Side-chain requirements of a minibinder against a HIT family protein

The target is a HIT (histidine triad) family protein from Motilimonas, possibly one domain of it.

Target sequence: MPSFELAPQLQQDCHVLAESDISLLLLLDNALYPWFLIVPKTQHTEIYQLDIAVQQQLLAQMNGLSQFIDKQFKPDKLNVAAIGNVVSQLHIHHIARFKTDDCWPGVVWGQCQQQSYQKAQVDTIRLACEGALSSWWQF

Starting minibinder, 75 residues: MLTEEEELQAQALLLIQQYPQLRKALGVKKVSEQTPENALELIKENFGKLSPEQQEEIKEVFLKAVKLKEAKENQ

Folding the sequences together gives this model.
Amino acid sequence: MPSFELAPQLQQDCHVLAESDISLLLLLDNALYPWFLIVPKTQHTEIYQLDIAVQQQLLAQMNGLSQFIDKQFKPDKLNVAAIGNVVSQLHIHHIARFKTDDCWPGVVWGQCQQQSYQKAQVDTIRLACEGALSSWWQF
Amino acid sequence: MLTEEEELQAQALLLIQQYPQLRKALGVKKVSEQTPENALELIKENFGKLSPEQQEEIKEVFLKAVKLKEAKENQ
């Protein structure tokens, strides 16, 4: 049976920051928003389809990531969603939103400008994540 | 290969892009129009009027970036 493979479109659009037994942590390549994805290592496409134990582990990861985003970026809101209309592989967005960002109060999916990170910027974010999230992912 | 100044420019831009209270203190209205060079200049020009907390946050970010660059060069 095939093992888990990150969807090509997510590989192209994101930086892989970290990995755990149950998921990958990605940074979407758009420096205008602190925009993270948790990608469960599964062939299932919906959260409710995961084993309950995996759902509980995933929730712990989502909570840890959300607390990190709040402390690190001090956003006005978090937007958390699983969409999947273009890429069906399960991936859960966590996005820091600011009242001053270009899309506020609208959603950013399909709407916003994109500016790629420089490598140095990705390295800075990965280091910050490692300092706060090593309980949940290996960096 | 980025110089130390170019590294600080990249980090200055990231700070403005992703830290709303700093962005407000610097008077930035449209984040997407900022360049790395402009971002660093803006921080330098306004550093003295930023709060002590903002000043320390900037110093910490820049110091970490320089240390990370040095560590990578010394592999």
């Amino acid at each position: 049976m095939p093992s888990f493979e990150l969807a090509p479109q997510l590989q192209q659009d994101c930086h892989v920051l970290a990995e755990s037994d149950i998921s990958l942590l990605l940074l979407l390549d758009n420096a205008l928003y602190p925009w993270f994805l948790i990608v469960p290592k599964t062939q299932h496409t919906e959260i409710y389809q995961l084993d309950i134990a995996v759902q509980q582990q995933l929730l712990a990861q989502m909570n840890g990531l959300s607390q990190f985003i709040d402390k690190q970026f001090k956003p006005d809101k978090l937007n958390v969603a699983a969409i999947g209309n273009v890429v069906s592989q399960l991936h859960i967005h966590h996005i820091a939103r600011f009242k001053t960002d270009d899309c506020w109060p609208g959603v950013v999916w399909g709407q916003c400008q994109q500016q790629s990170y420089q490598k140095a910027q990705v390295d800075t974010i990965r280091l910050a994540c490692e300092g706060a999230l090593s309980s949940w992912w290996q960096f | 290969m980025l110089t130390e100044e170019e590294e600080l420019q990249a980090q200055a831009l990231l700070l403005i892009q992703q830290y709303p209270q700093l962005r407000k203190a610097l008077g930035v209205k449209k984040v997407s129009e900022q360049t790395p060079e402009n971002a660093l200049e803006l921080i330098k020009e306004n550093f003295g009027k930023l709060s002590p907390e903002q000043q320390e946050e900037i110093k910490e970010v820049f110091l970490k970036a320089v240390k990370l660059k040095e560590a990578k060069e010394n592999q």

The site combines a helical face of the target, from A120 to G131, with neighbouring surface around A31, F73, T100 and Y117. All structures, and all judgements of whether an edit helps or harms binding, are computed rather than measured. The starting design has no reliable placement on the target.

1. The edits E7V, L68Y and K72R together count as a large gain in predicted binding. The binder now takes a defined position. On its fourth helix, Y68 lies against target L127, A128 and G131, while R72 meets target L127 and forms a salt bridge with E130. Binder V7 only grazes target T124. The small alanine and glycine plausibly leave room for an aromatic ring, although no edit is tested alone. All three are carried forward.

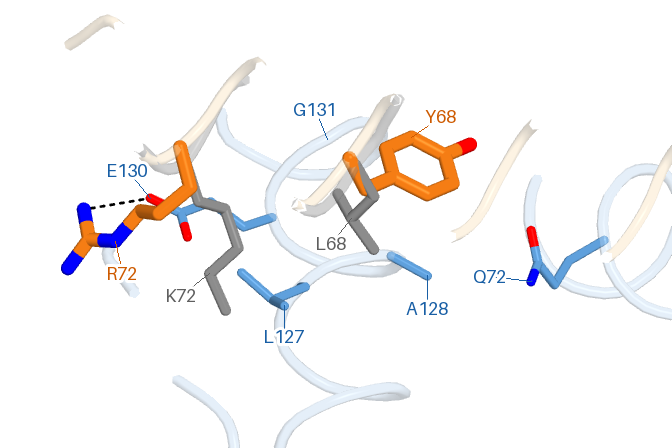
L68Y and K72R near target L127, A128, E130 and G131, with the old binder overlaid on the new pose; old side chains are gray, new ones orange and target residues blue. These views use one predicted model apiece and draw its polar contacts as dashes; a bond that most other predictions lack is treated as absent in the text.

2. With Q17M, Q18Y and R23V, the binder is predicted to bind far worse than the best design so far. Binder Q17 and Q18, on the first helix, had made hydrogen bonds, the former to target Q115 and Q121, the latter to the backbone of A31. Binder R23 had only brushed target D102. The variant cannot be placed reliably, perhaps because methionine and tyrosine fail to reproduce those amide bonds.

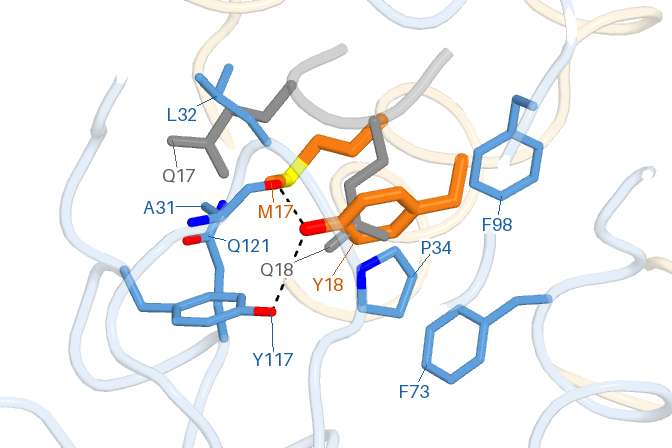
Q17M and Q18Y beside target A31, P34 and Q121.

3. In the L2I, Q17E and R72G variant, the modelled hold on the target is far weaker. Binder L2 had rested on target A120 and D123, but no clear pose remains. Glycine removes the salt bridge to target E130 and may loosen the helix, while glutamate lacks glutamine's hydrogen-bond donor. Any of these could contribute.

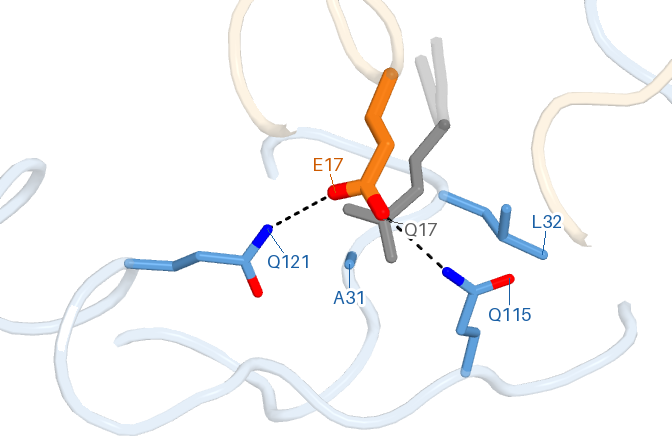
Q17E beside target A31, Q115 and Q121.

4. L8K, S32V and Y68L amount to a large loss in predicted binding. Binder L8 had no persistent contact and S32 only skimmed target Q115, so removing the tyrosine from target L127, A128 and G131 is the likeliest reason the placement becomes uncertain.

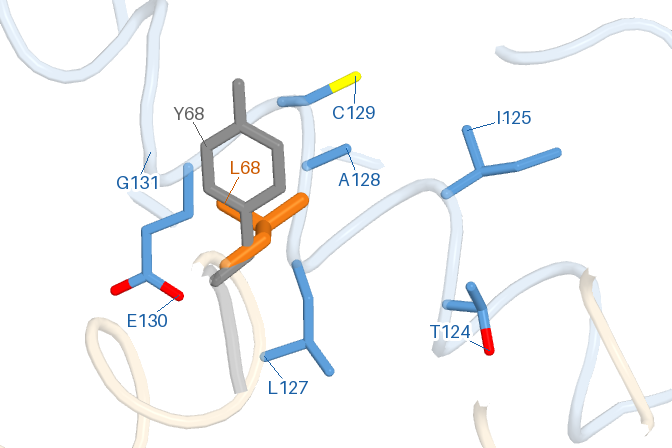
Y68L, overlaid on the earlier pose, near target L127, A128 and G131.

5. As for Q18E alone, the binder is expected to bind far worse. Binder Q18 had touched target P34 and hydrogen-bonded to the A31 backbone; the variant has no settled pose. Glutamate has nearly the same shape but is charged and cannot donate to a backbone carbonyl, suggesting that the neutral amide matters.

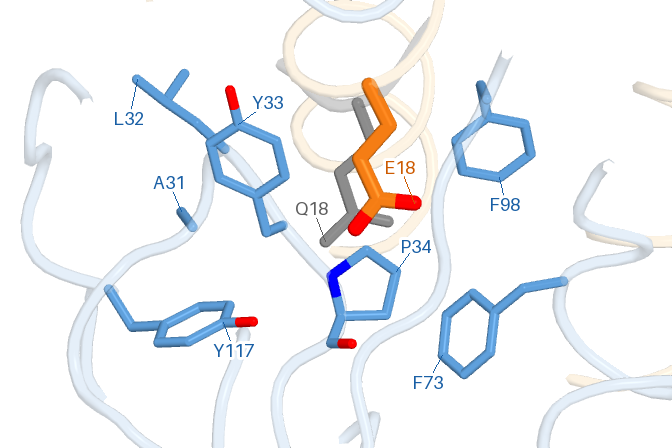
Q18E, overlaid on the earlier pose, near target A31, Y33 and P34.

6. With L2V, L14K and Q21N, the computed hold is much weaker. Binder L14 had nestled against target Y117, Q121 and I125, where lysine would probably pay a price for burying its charge. The shorter residues at binder positions 2 and 21 may also lose reach, and no dependable pose emerges.

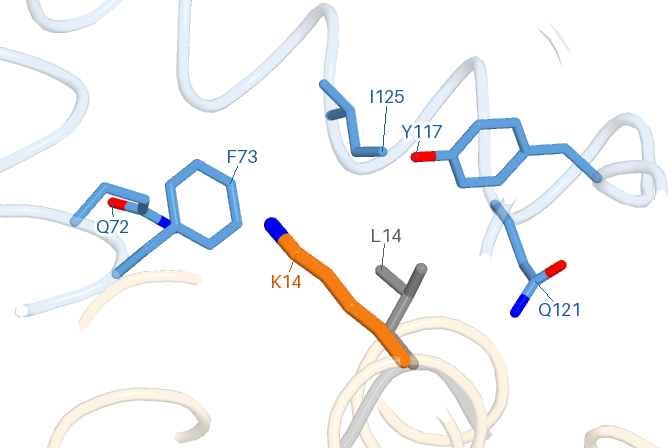
L14K, overlaid on the earlier pose, near target Y117, Q121 and I125.

7. A10H, R23K and Y68L rate as a major setback for predicted binding. Binder A10 had fitted against target A120 and Q121, where histidine may be too bulky. The Y68 ring is again removed, and the model again cannot position the binder with confidence.

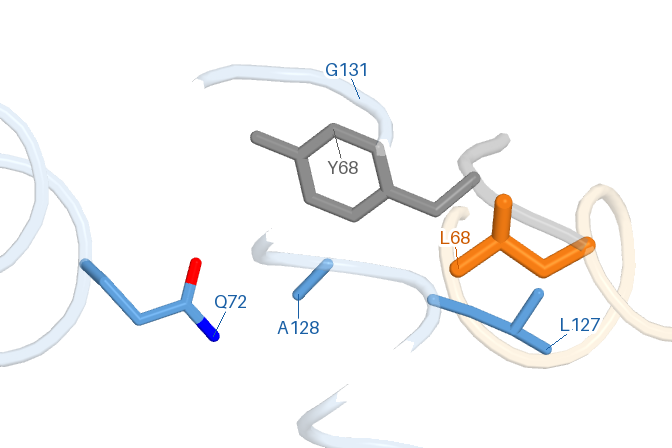
Y68L beside target L127, A128 and G131.

8. Given L2V, L13V and L14M, the binder ends up binding far worse in the prediction. Binder L13 and L14 had both contacted target Q121. All three replacements are hydrophobic, yet the defined pose is lost, so shape probably matters too. Valine is also less suited to a helix than leucine.

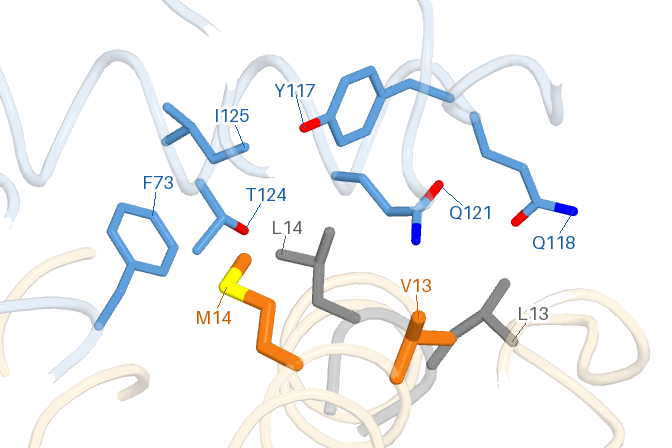
L13V and L14M beside target Y117, Q121 and I125.

9. In the Q21I variant, the predicted hold is stronger. This position on the binder's second helix contacts target T100 both before and after. Isoleucine may suit the threonine methyl group, although the contacts themselves do not explain the gain. The edit is carried forward.

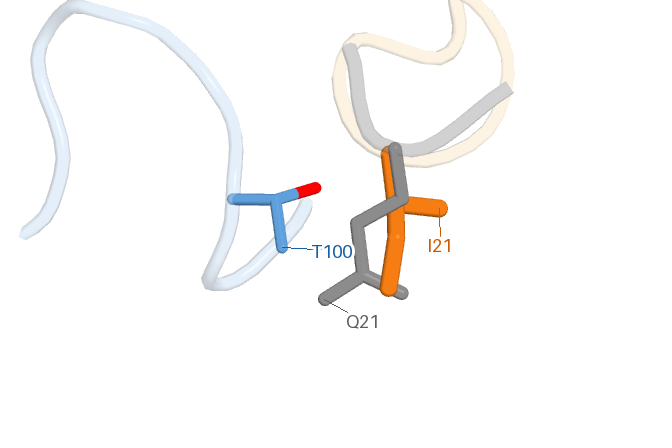
Q21I beside target T100.

10. Q18G registers as a large predicted loss against the best design so far. There, binder Q18 hydrogen-bonds to target Y117 as well as the A31 backbone. Glycine removes the side chain and may destabilize the helix, leaving no credible pose.

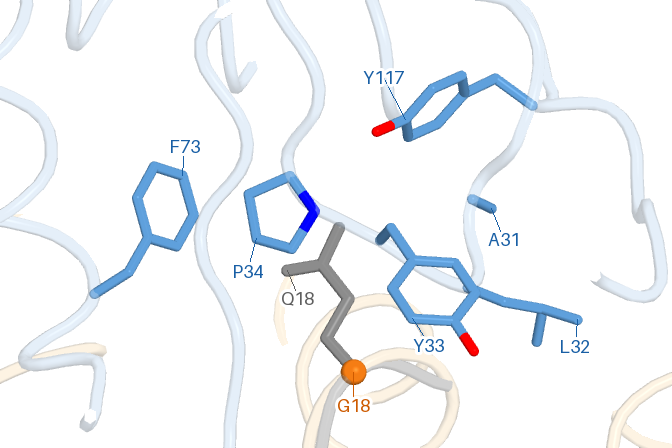
Q18G, overlaid on the earlier pose, near target A31, P34 and Y117.

11. As for P20K, modelled binding is far worse. Binder P20 begins the second helix and had sat against target T100. Its rigid ring may both supply the contact and fix the local backbone; with a flexible lysine, the placement is unresolved.

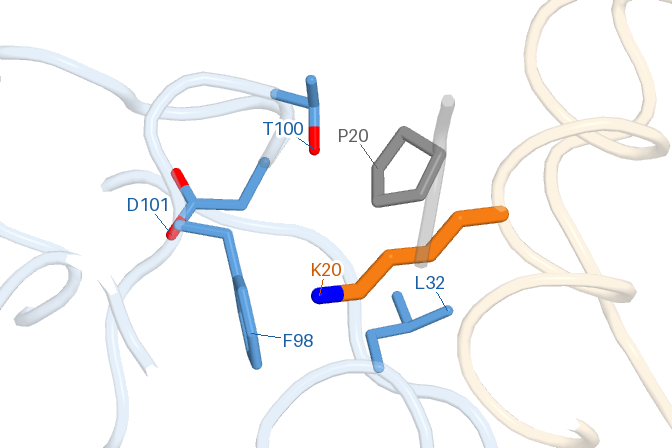
P20K beside target F98, T100 and D101.

12. In the L13G, E60G and K69Y variant, the expected hold is much weaker. The glycines remove binder L13's contact with target Q121 and E60's salt bridge with target K74, whereas binder K69 had scarcely reached target L127. Lost contacts or weakened helices could explain why no firm pose is found.

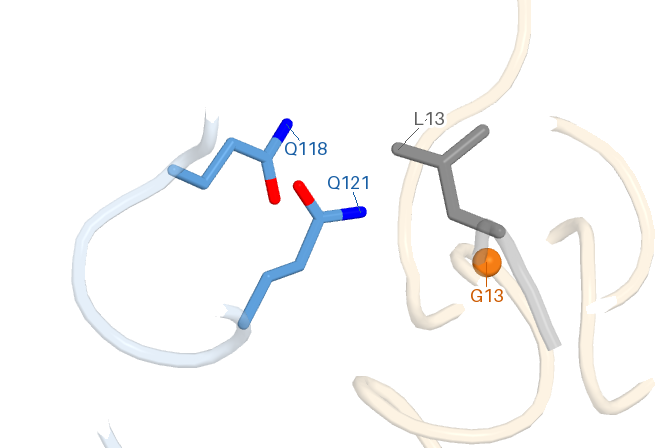
L13G beside target Q118 and Q121.

13. A10T, Q18I and V31I prove strongly unfavorable for predicted binding. Isoleucine cannot make binder Q18's side-chain hydrogen bonds, and threonine may crowd target A120 and Q121. Binder V31, a loop residue with only marginal contacts, seems less likely to account for the uncertain placement.

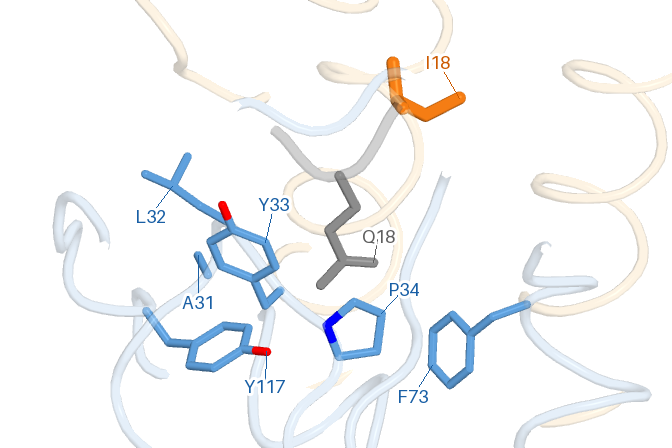
Q18I, overlaid on the earlier pose, near target A31, P34 and Y117.

14. With V7H, L14F and I21R, the binder is computed to bind far worse. Phenylalanine may not fit where leucine met target Y117 and I125, and arginine replaces a compact contact on target T100 with a long, charged side chain. No trustworthy pose remains, and the effects cannot be separated.

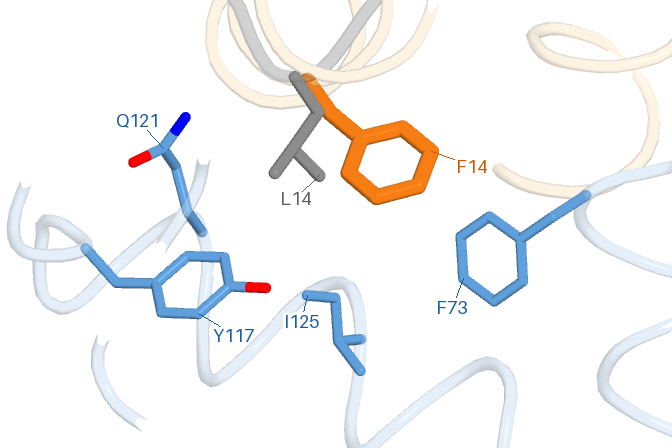
L14F, overlaid on the earlier pose, near target F73, Y117 and I125.

15. In the I21Q, L22F and K24E variant, the predicted hold is far stronger. The restored binder Q21 now lies against target F98 and makes a backbone hydrogen bond with T100. Binder L14 gains contact with target T124, and binder Q18 with target A31 and F73, while binder Y19 loses its F98 contact and its bond to the F73 backbone. Neither F22 nor E24 steadily touches the target, yet they alone distinguish this design from the first variant, so one or both may indirectly adjust how the binder sits. All three edits are kept.

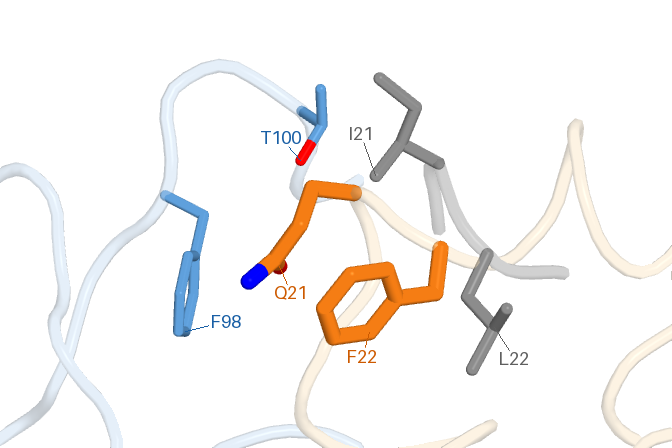
I21Q and L22F with target F98 and T100.

16. L13R, R23K and E57D count as a large predicted loss. Binder L13 had leaned on target Q121, binder R23 had formed a salt bridge with target D102, and binder E57 had just reached target K74. The variant has no assured pose. Arginine may pack poorly at position 13, and lysine keeps the charge at 23 but perhaps not the geometry.

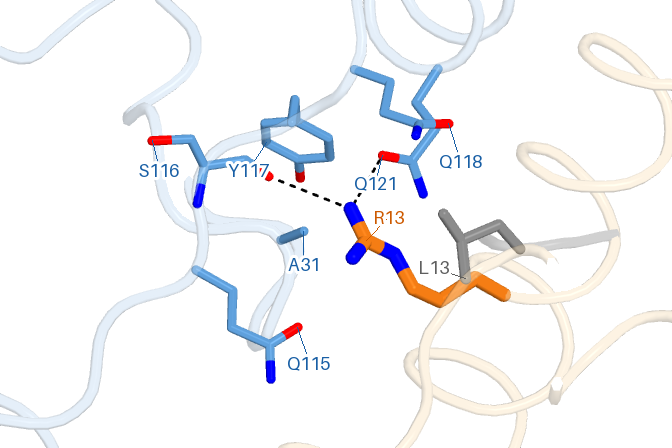
L13R beside target Q115, Q118 and Q121.

The best design overall is variant 15, which differs from the start by E7V, L22F, K24E, L68Y and K72R. It has a confidently modelled interface and is predicted to bind far better than the starting design.

Final sequence: MLTEEEVLQAQALLLIQQYPQFREALGVKKVSEQTPENALELIKENFGKLSPEQQEEIKEVFLKAVKYKEARENQ

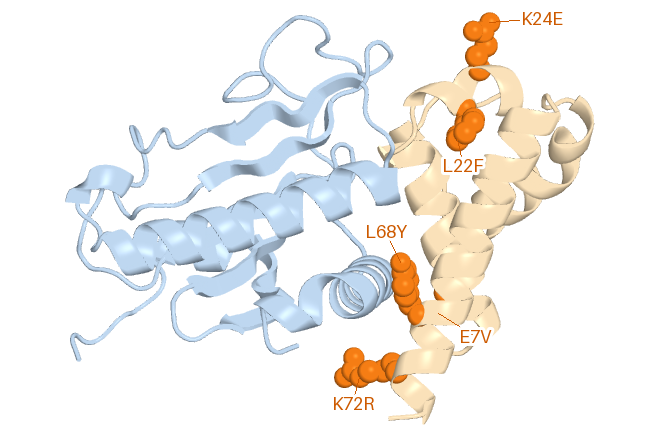
The final complex, with the target pale blue, the binder pale orange and side chains that differ from the start as orange spheres.

The predictions favor a binder whose first helix presents a small A10 and leucines at 13 and 14 to the surface around target Q121, followed by hydrogen-bonding glutamines at 17 and 18. On the second helix, P20 and Q21 meet the target loop at F98 and T100, and R23 pairs with target D102, with F22 and E24 favored jointly as indirect support. On the fourth, an aromatic Y68 covers target L127, A128 and G131, and a positive R72 pairs with target E130.

Single edits support Q18 and P20 directly, and show that position 21 also accepts isoleucine; the other preferences are inferred from combined edits. The predictions argue against replacing the amide at 18 or the proline at 20 and, less certainly, against enlarging A10, reshaping or charging the interface leucines, removing Y68, or placing glycine in the contacting helices.